# Designing a nanobody against SUMO1

The target is small ubiquitin-related modifier 1 (SUMO1) from Euphyllophyta.

Target sequence: MSAAGEEDKKPAGGEGGGAHINLKVKGQDGNEVFFRIKRSTQLKKLMNAYCDRQSVDMNAIAFLFDGRRLRGEQTPDELEMEDGDEIDAMLHQTGGCLPA

Starting nanobody, numbered sequentially: QVQLVESGGGVVQPGRSLRLSCAASGFTRPPSPMGWYRQAPGKQRELVARIEIKGRSTNYADSVKGRFTISRDNSKNTMYLQMNSLKPEDTAVYYCAAEQEISPDMYVGYWGQGTQVTVSS

Structure prediction before any mutation:
């Protein structure tokens, strides 16, 4: 993991660089999926896209930002996310079993 | 499945040229934007050049302006980087990148595996 430099510059992404930010979703296996998303977009869209690409159940994954669990209805604006920020995708629960 | 495959890297002397290719497959529509990034050992990955779907909008890093030209051929689903007047500081692994629009609000990004370019005498 390299935290240095990612937040220093905006990637030369598509239009509206001020309205979009780049987020990286990092799985426990080190796998990374990259998203460019408007600050007003609900994160469930990102979560769904991540789960589709990783072929994992949405219910089996917890998404964390700064150690805090994200909810789908939250937006990057509400969480004060910035360009280059990272979201951790972690196995949060076992399907059909009682939480430990 | 989406796949980006780079080719054309190699070892060349300063002042020479190389042409990189990035073959894109698995996209239901041509990806946009596409771009080339590079990463030298111990350095952060940096944008080299970026191009939109019709080739009408391009963007270059200051360090390569006038020497590198990005282009794309949508009929072949391939992007190119013509690298002229190569310098030792151009030595890096070059990565193809592409974005796919999920909605106007969100794009997902894809990376190739990289191709090594080494400029040395």
């Amino acid at each position: 993991m390299s935290a240095a430099g990612e937040e220093d510059k905006k990637p030369a992404g598509g239009e509206g660089g001020g309205a979009h930010i780049n987020l990286k979703v990092k799985g426990q296996d080190g796998n990374e999926v990259f998203f460019r998303i408007k600050r007003s977009t609900q994160l469930k869209k990102l979560m769904n896209a991540y789960c589709d690409r990783q072929s994992v159940d949405m219910n089996a994954i917890a998404f964390l930002f700064d150690g805090r669990r994200l909810r789908g209805e939250q937006t990057p604006d509400e969480l004060e996310m910035e360009d280059g920020d990272e979201i951790d995708a972690m196995l949060h629960q076992t399907g059909g079993c009682l939480p430990a | 499945q989406v796949q980006l495959v780079e080719s054309g890297g190699g070892v060349v002397q300063p002042g020479r040229s190389l042409r990189l290719s990035c073959a894109a497959s698995g996209f239901t529509r041509p990806p946009s934007p596409m771009g080339w990034y590079r990463q030298a050992p111990g350095k952060q990955r940096e944008l080299v050049a970026r191009i939109e779907i019709k080739g009408r909008s391009t963007n270059y890093a200051d360090s390569v302006k006038g020497r590198f030209t990005i282009s794309r051929d949508n009929s072949k689903n391939t992007m190119y980087l013509q690298m002229n007047s190569l310098k030792p500081e151009d030595t890096a692994v070059y990565y193809c990148a592409a974005e796919q629009e999920i909605s106007p609000d969100m794009y997902v990004g894809y990376w190739g595996q990289g191709t090594q370019v080494t400029v040395s005498s």

All structures here are predicted, and every verdict on binding is computed from them rather than measured.

## CDR3 and the target's Phe35 patch

The binder's Met106 lies against target Phe35, Ile37, Lys45 and Leu46. Its Val108 touches target Phe35 and Arg53, and its Tyr110 hydrogen-bonds to that arginine. What verdict describes the predicted binding consequence of M106Q+V108Q+Y110Q?

Decline, and a large one. No reliable bound arrangement emerges, probably because polar glutamines are poor partners for a largely hydrophobic patch.

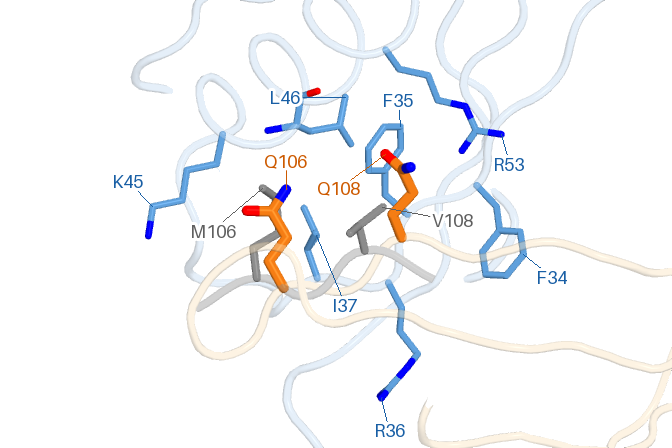
M106Q and V108Q near target Phe35, Ile37 and Arg53, with old side chains gray, new ones orange and target residues blue. In every panel, a dashed line is a polar contact in that particular model; the description keeps to bonds found in a majority of the models.

Binder Glu99 forms a salt bridge with target Arg36, while binder Gln100 grazes target Arg53 and Val108 meets target Phe35 and Arg53. Would E99F+Q100I+V108T hurt the binder's grip?

Yes, predicted binding weakens. Phe99 rests against target Arg36, Ile100 makes no lasting contact, and Thr108 hydrogen-bonds to target Arg53 and the Phe34 backbone. These bonds may not repay the cost of burying a hydroxyl beside target Phe35.

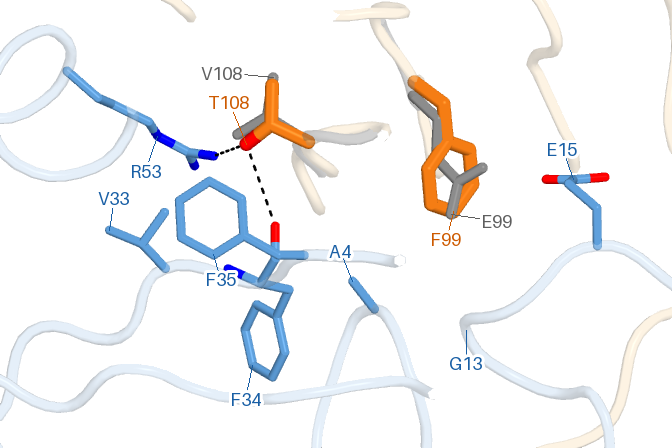
V108T and E99F with target Phe34, Phe35 and Arg53.

Binder Pro33 has no lasting contact, Pro104 makes a backbone hydrogen bond to target His20, and Met106 occupies the Phe35 patch. Is a colleague justified in expecting poorer binding from P33E+P104S+M106L?

No, predicted binding is stronger, and this candidate becomes the parent sequence. The pose shifts, but Ser104 and Leu106 keep their predecessors' partners and Glu33 finds none. Branched leucine may fit better, though the contacts do not explain the gain.

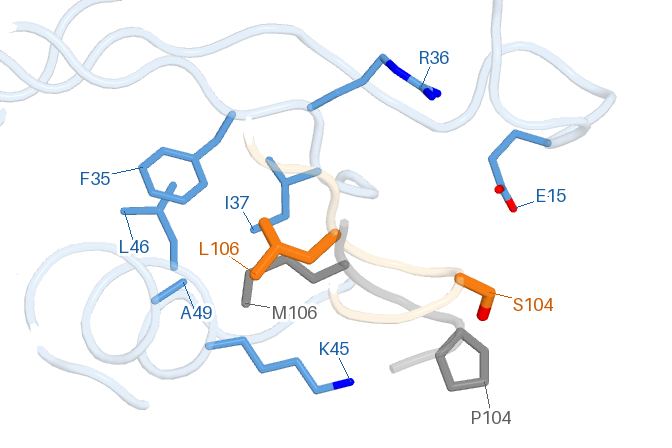
M106L and P104S with target Phe35, Ile37, Lys45 and Leu46.

## The target's strand edge and neighbouring helix

Binder Ile102 grazes target Arg53. Binder Asp105 bridges to target Lys38 and Lys45, and Tyr107 touches target His20 and Arg36. How would you characterise the impact of I102F+D105E+Y107F on the bound state?

The modelled bound state is destabilised. Phe102 reaches target Ala49, but Glu105 loses the Lys38 salt bridge and Phe107 leaves His20. The longer acid may sit less well between the lysines.

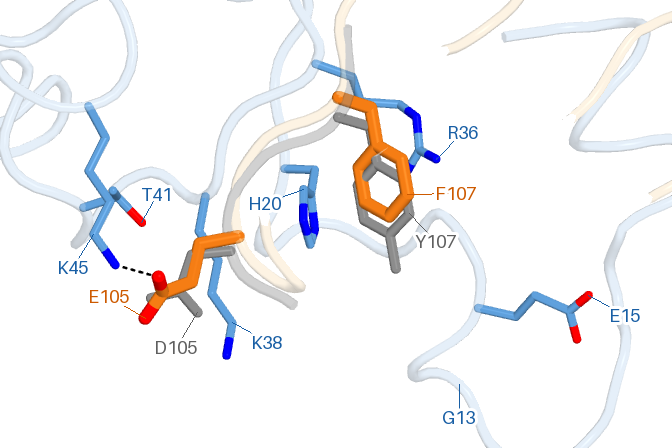
D105E and Y107F with target His20, Arg36, Lys38 and Lys45.

Binder Leu106 fills the Phe35 patch, while Ile102 skims target Arg53 and Tyr110 hydrogen-bonds to it. Would one anticipate weaker binding from I102M+L106T+Y110F?

Yes, weaker binding is predicted. Met102 meets target Ala49, but Thr106 only brushes the patch and Phe110 lacks the hydroxyl that bonded to Arg53. Threonine is probably too small and polar here.

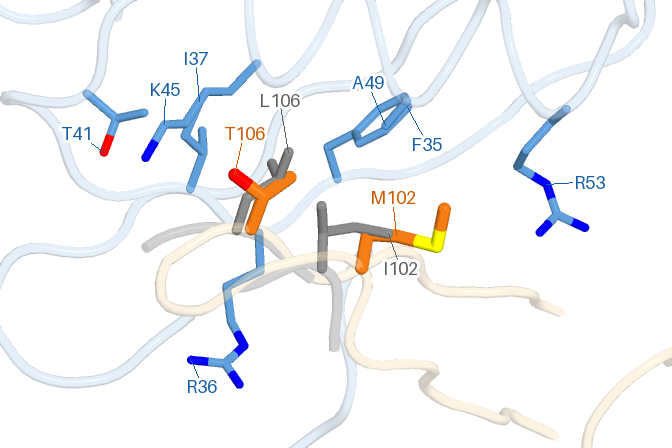
L106T and I102M with target Phe35, Ile37 and Ala49.

Binder Glu99 pairs with target Arg36, Gln100 hydrogen-bonds to target Arg53, and Tyr107 touches target His20 and Arg36. How does E99F+Q100H+Y107F alter recognition?

Predicted recognition is about unchanged, so the parent sequence stays. His100 loses the Arg53 bond and Phe107 leaves His20. Phe99 lies against Arg36, which now bridges to binder Glu33, perhaps offsetting the removed acid.

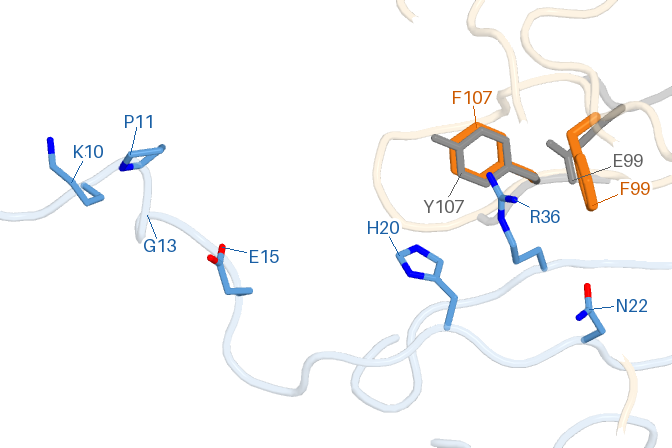
Y107F and E99F with target His20, Asn22 and Arg36.

Binder Leu106 sits among target Phe35, Ile37, Lys45 and Leu46, and binder Tyr110 leans on and bonds to target Arg53. What does L106W+Y110W do to predicted binding?

Decline, by a wide margin. The candidate has no dependable docked position. Tryptophan may be too bulky at either site.

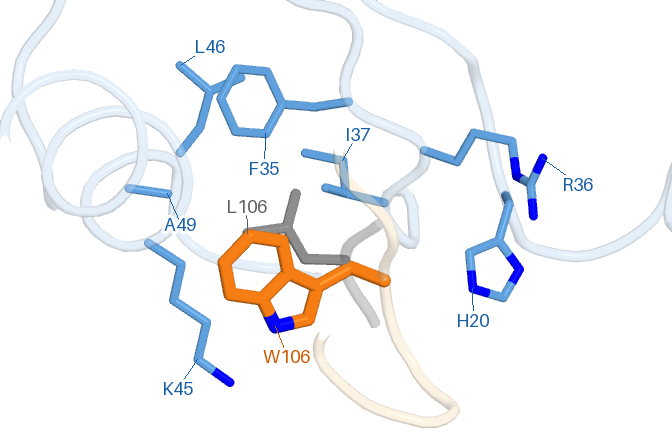
L106W with target Phe35, Ile37, Lys45 and Leu46.

Binder Tyr107 touches target His20 and Arg36, Val108 touches target Phe35, and Gly109 pairs backbones with target Phe34. Would Y107F+V108L+G109A loosen the binder's grip?

No, binding is expected to hold steady, and the parent sequence is retained. Leu108 reaches target Arg53 and Ala109 nestles against Phe34. Losing the His20 contact and binder Asp105's salt bridge to target Lys38 may cancel these gains.

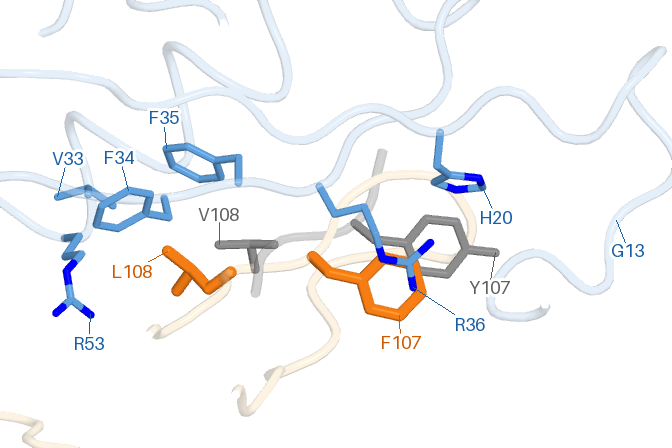
Y107F and V108L with target His20, Phe35, Arg36 and Arg53.

Binder Ile102 only skims target Arg53, and binder Val108 rests on target Phe35. Is it true, as a colleague suspects, that I102L+V108L binds more poorly than the parent sequence?

No, computed binding is stronger, and both mutations are carried forward. Leu102 grazes target Ala49, Leu108 spans target Phe35 and Arg53, and binder Asp105 gains a hydrogen bond to target Thr41. Leu108's longer reach plausibly helps, although it brings no net gain alongside Y107F+G109A.

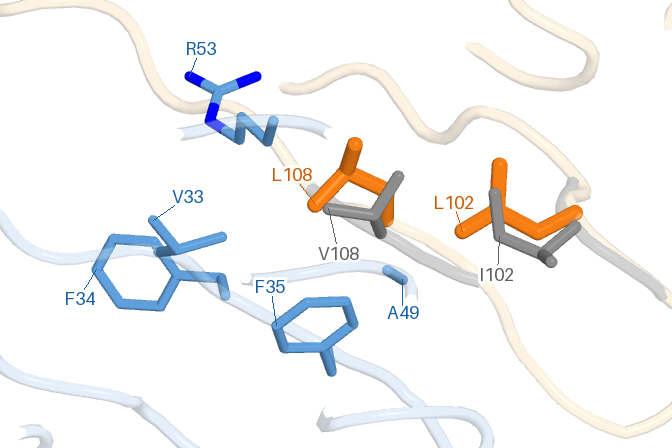
V108L and I102L with target Phe35, Ala49 and Arg53.

Binder Leu106 occupies the Phe35 patch, while binder Tyr107 and Gly109 pair backbones with target Arg36 and Phe34, respectively. What is the impact of L106F+Y107H+G109D on the bound state?

It is greatly destabilised in the prediction, with no trustworthy complex to inspect. Phenylalanine may crowd the patch, or aspartate may sit poorly beside target Phe34.

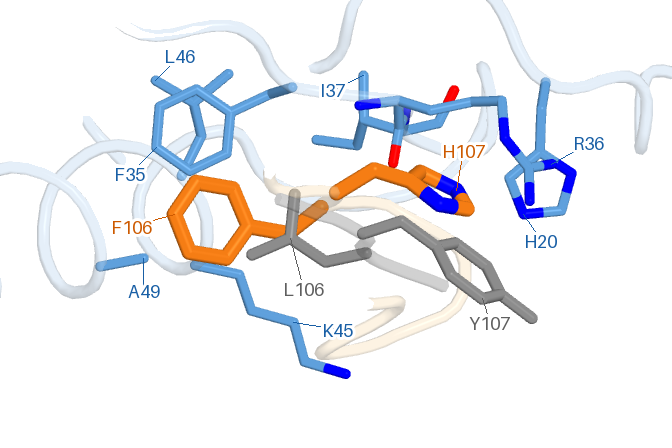
L106F and Y107H laid onto the parent sequence's pose, near target His20, Phe35 and Arg36.

## Charged positions in and around the interface

Neither Lys54 in the binder's CDR2 nor its Gln100 now makes a lasting target contact. Would one anticipate K54R+Q100K to bind less well?

Yes, the prediction is for weaker binding. Neither new residue engages the target, but the pose shifts and binder Tyr110 loses its hydrogen bond to target Arg53. Direct contacts do not explain this, though added positive charge may be unwelcome near such a basic surface.

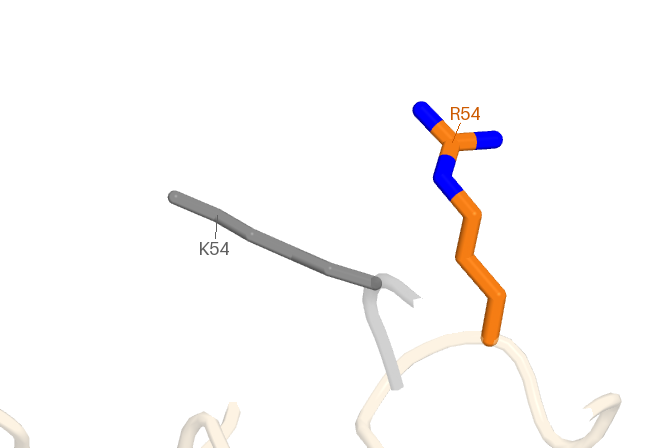
K54R, with the earlier binder laid onto the new pose and no target residue close enough to draw.

Binder Asp105 bonds to target Thr41 and Lys45 and pairs backbones with target Lys38, while binder Tyr110 bonds to target Arg53. How does D105N+Y110R change recognition?

Predicted recognition worsens sharply. Asn105 keeps the backbone pairing but loses the Lys45 salt bridge and Thr41 hydrogen bond, and Arg110 lies close to target Arg53. Lost attraction and new repulsion probably compound each other.

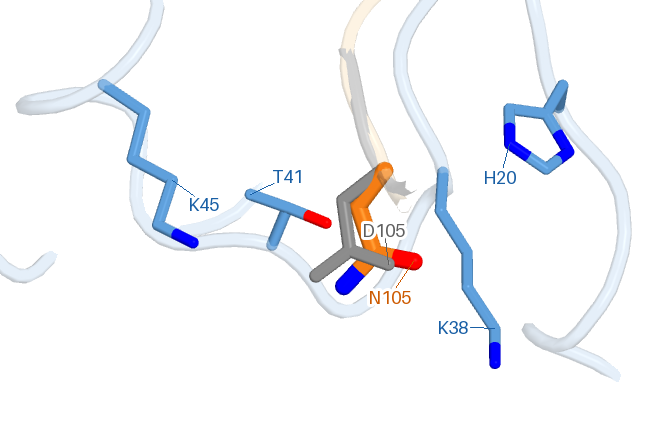
D105N with target Lys38, Thr41 and Lys45.

Binder Ser57 has no regular target partner, Glu99 bridges to target Arg36, and Tyr107 touches target His20 and Arg36. Which word sums up the predicted effect of S57G+E99F+Y107D on binding?

Improvement, making this candidate the parent sequence. Phe99 lies against Arg36, which gains salt bridges to binder Asp107 and Glu33. Binder Leu102 settles onto target Phe35, while Gly57 stays unengaged. Surrounding the arginine with acids and a ring probably helps, but no mutation is tested alone.

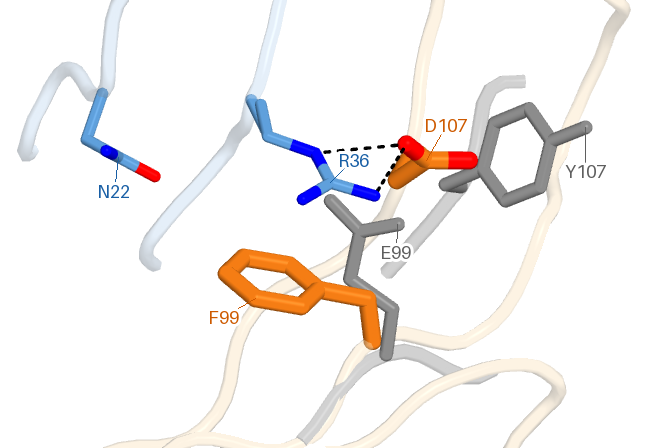
Y107D and E99F near target Asn22 and Arg36, with the earlier binder laid onto the new pose.

Binder Arg56 makes no lasting contact, while Phe99 rests on target Arg36 and Asp107 bridges to it. Would R56G+F99Y+D107Y hurt the binder's grip?

Yes, it is predicted to weaken binding. Tyr99 hydrogen-bonds to target Asn22 and Tyr107 regains target His20. These gains seem not to cover the loss of Asp107's salt bridge and binder Leu102's contact with target Phe35.

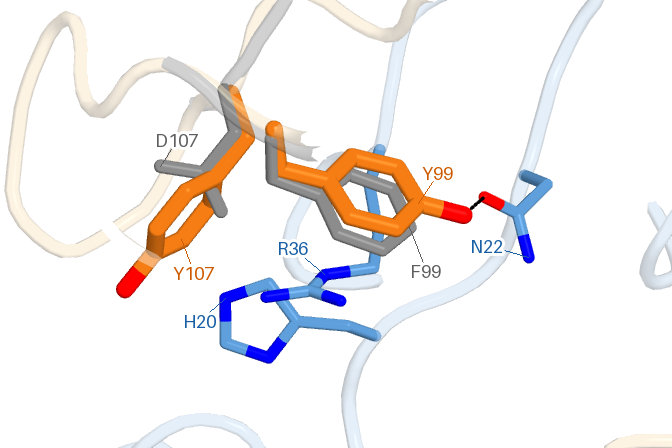
D107Y and F99Y with target His20, Asn22 and Arg36.

Binder Glu33 pairs with target Arg36, and binder Leu106 fills the Phe35 patch. A colleague expects E33Q+L106W to bind more poorly; do the predictions agree?

Yes, and the drop is large, leaving no convincing pose. Glutamine cannot form the salt bridge, and since both candidates containing Trp106 fare badly, crowding is a reasonable suspicion.

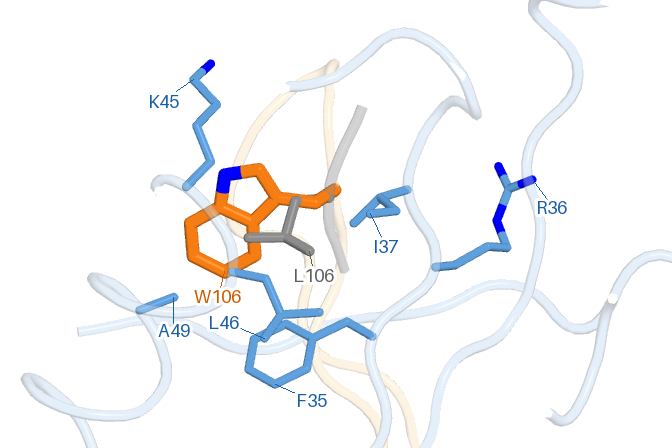
L106W with target Phe35, Arg36, Ile37 and Leu46.

Binder Phe99 touches target Arg36, Leu102 touches target Phe35, and Asp105 engages target Lys38, Thr41 and Lys45. How would you describe the bound state after F99D+L102S+D105L?

It is predicted to be strongly destabilised, and the binder cannot be placed reliably. The likely costs are reduced hydrophobic contact at binder positions 99 and 102 and a missing acid beside target Lys45.

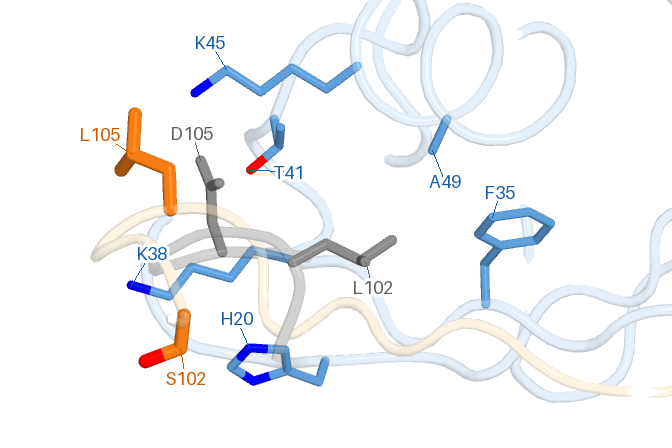
D105L and L102S with target Phe35, Lys38, Thr41 and Lys45.

## The whole interface

The best design carries P33E+S57G+E99F+I102L+P104S+M106L+Y107D+V108L. Its interface is confidently modelled, and its predicted binding is far better than the starting nanobody's.

Final sequence: QVQLVESGGGVVQPGRSLRLSCAASGFTRPPSEMGWYRQAPGKQRELVARIEIKGRGTNYADSVKGRFTISRDNSKNTMYLQMNSLKPEDTAVYYCAAFQELSSDLDLGYWGQGTQVTVSS

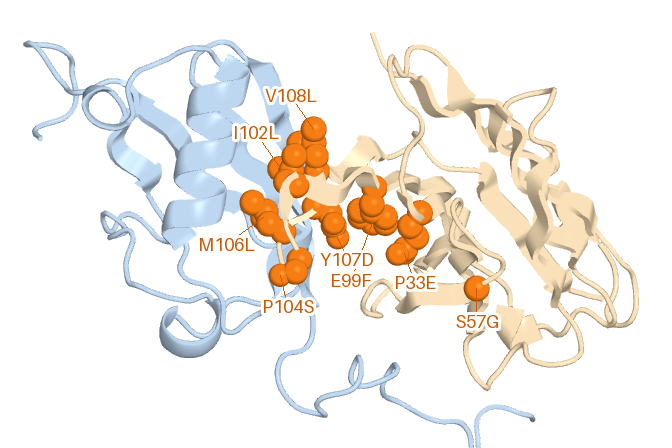
The final complex, with the target pale blue, the binder pale orange and side chains that differ from the start as orange spheres.

The predictions favor a CDR3 running along the target's strand, with binder positions 105, 107 and 109 pairing backbones with target Lys38, Arg36 and Phe34. Leucines at binder 102, 106 and 108 cover the Phe35 patch. From the binder's framework, Trp111 meets target Asn22 and Phe34, and binder Arg45 bridges to target Asp83.

For the target's basic residues, the favored binder offers Asp105 to Lys45, Tyr110 to Arg53, and Glu33, Phe99 and Asp107 to Arg36. The predictions disfavor candidates with polar or aromatic residues at 106, polar residues at 108, replacements for Asp105, or positive charge at 100 or 110. Because the mutations come in groups, each single-position preference remains an inference.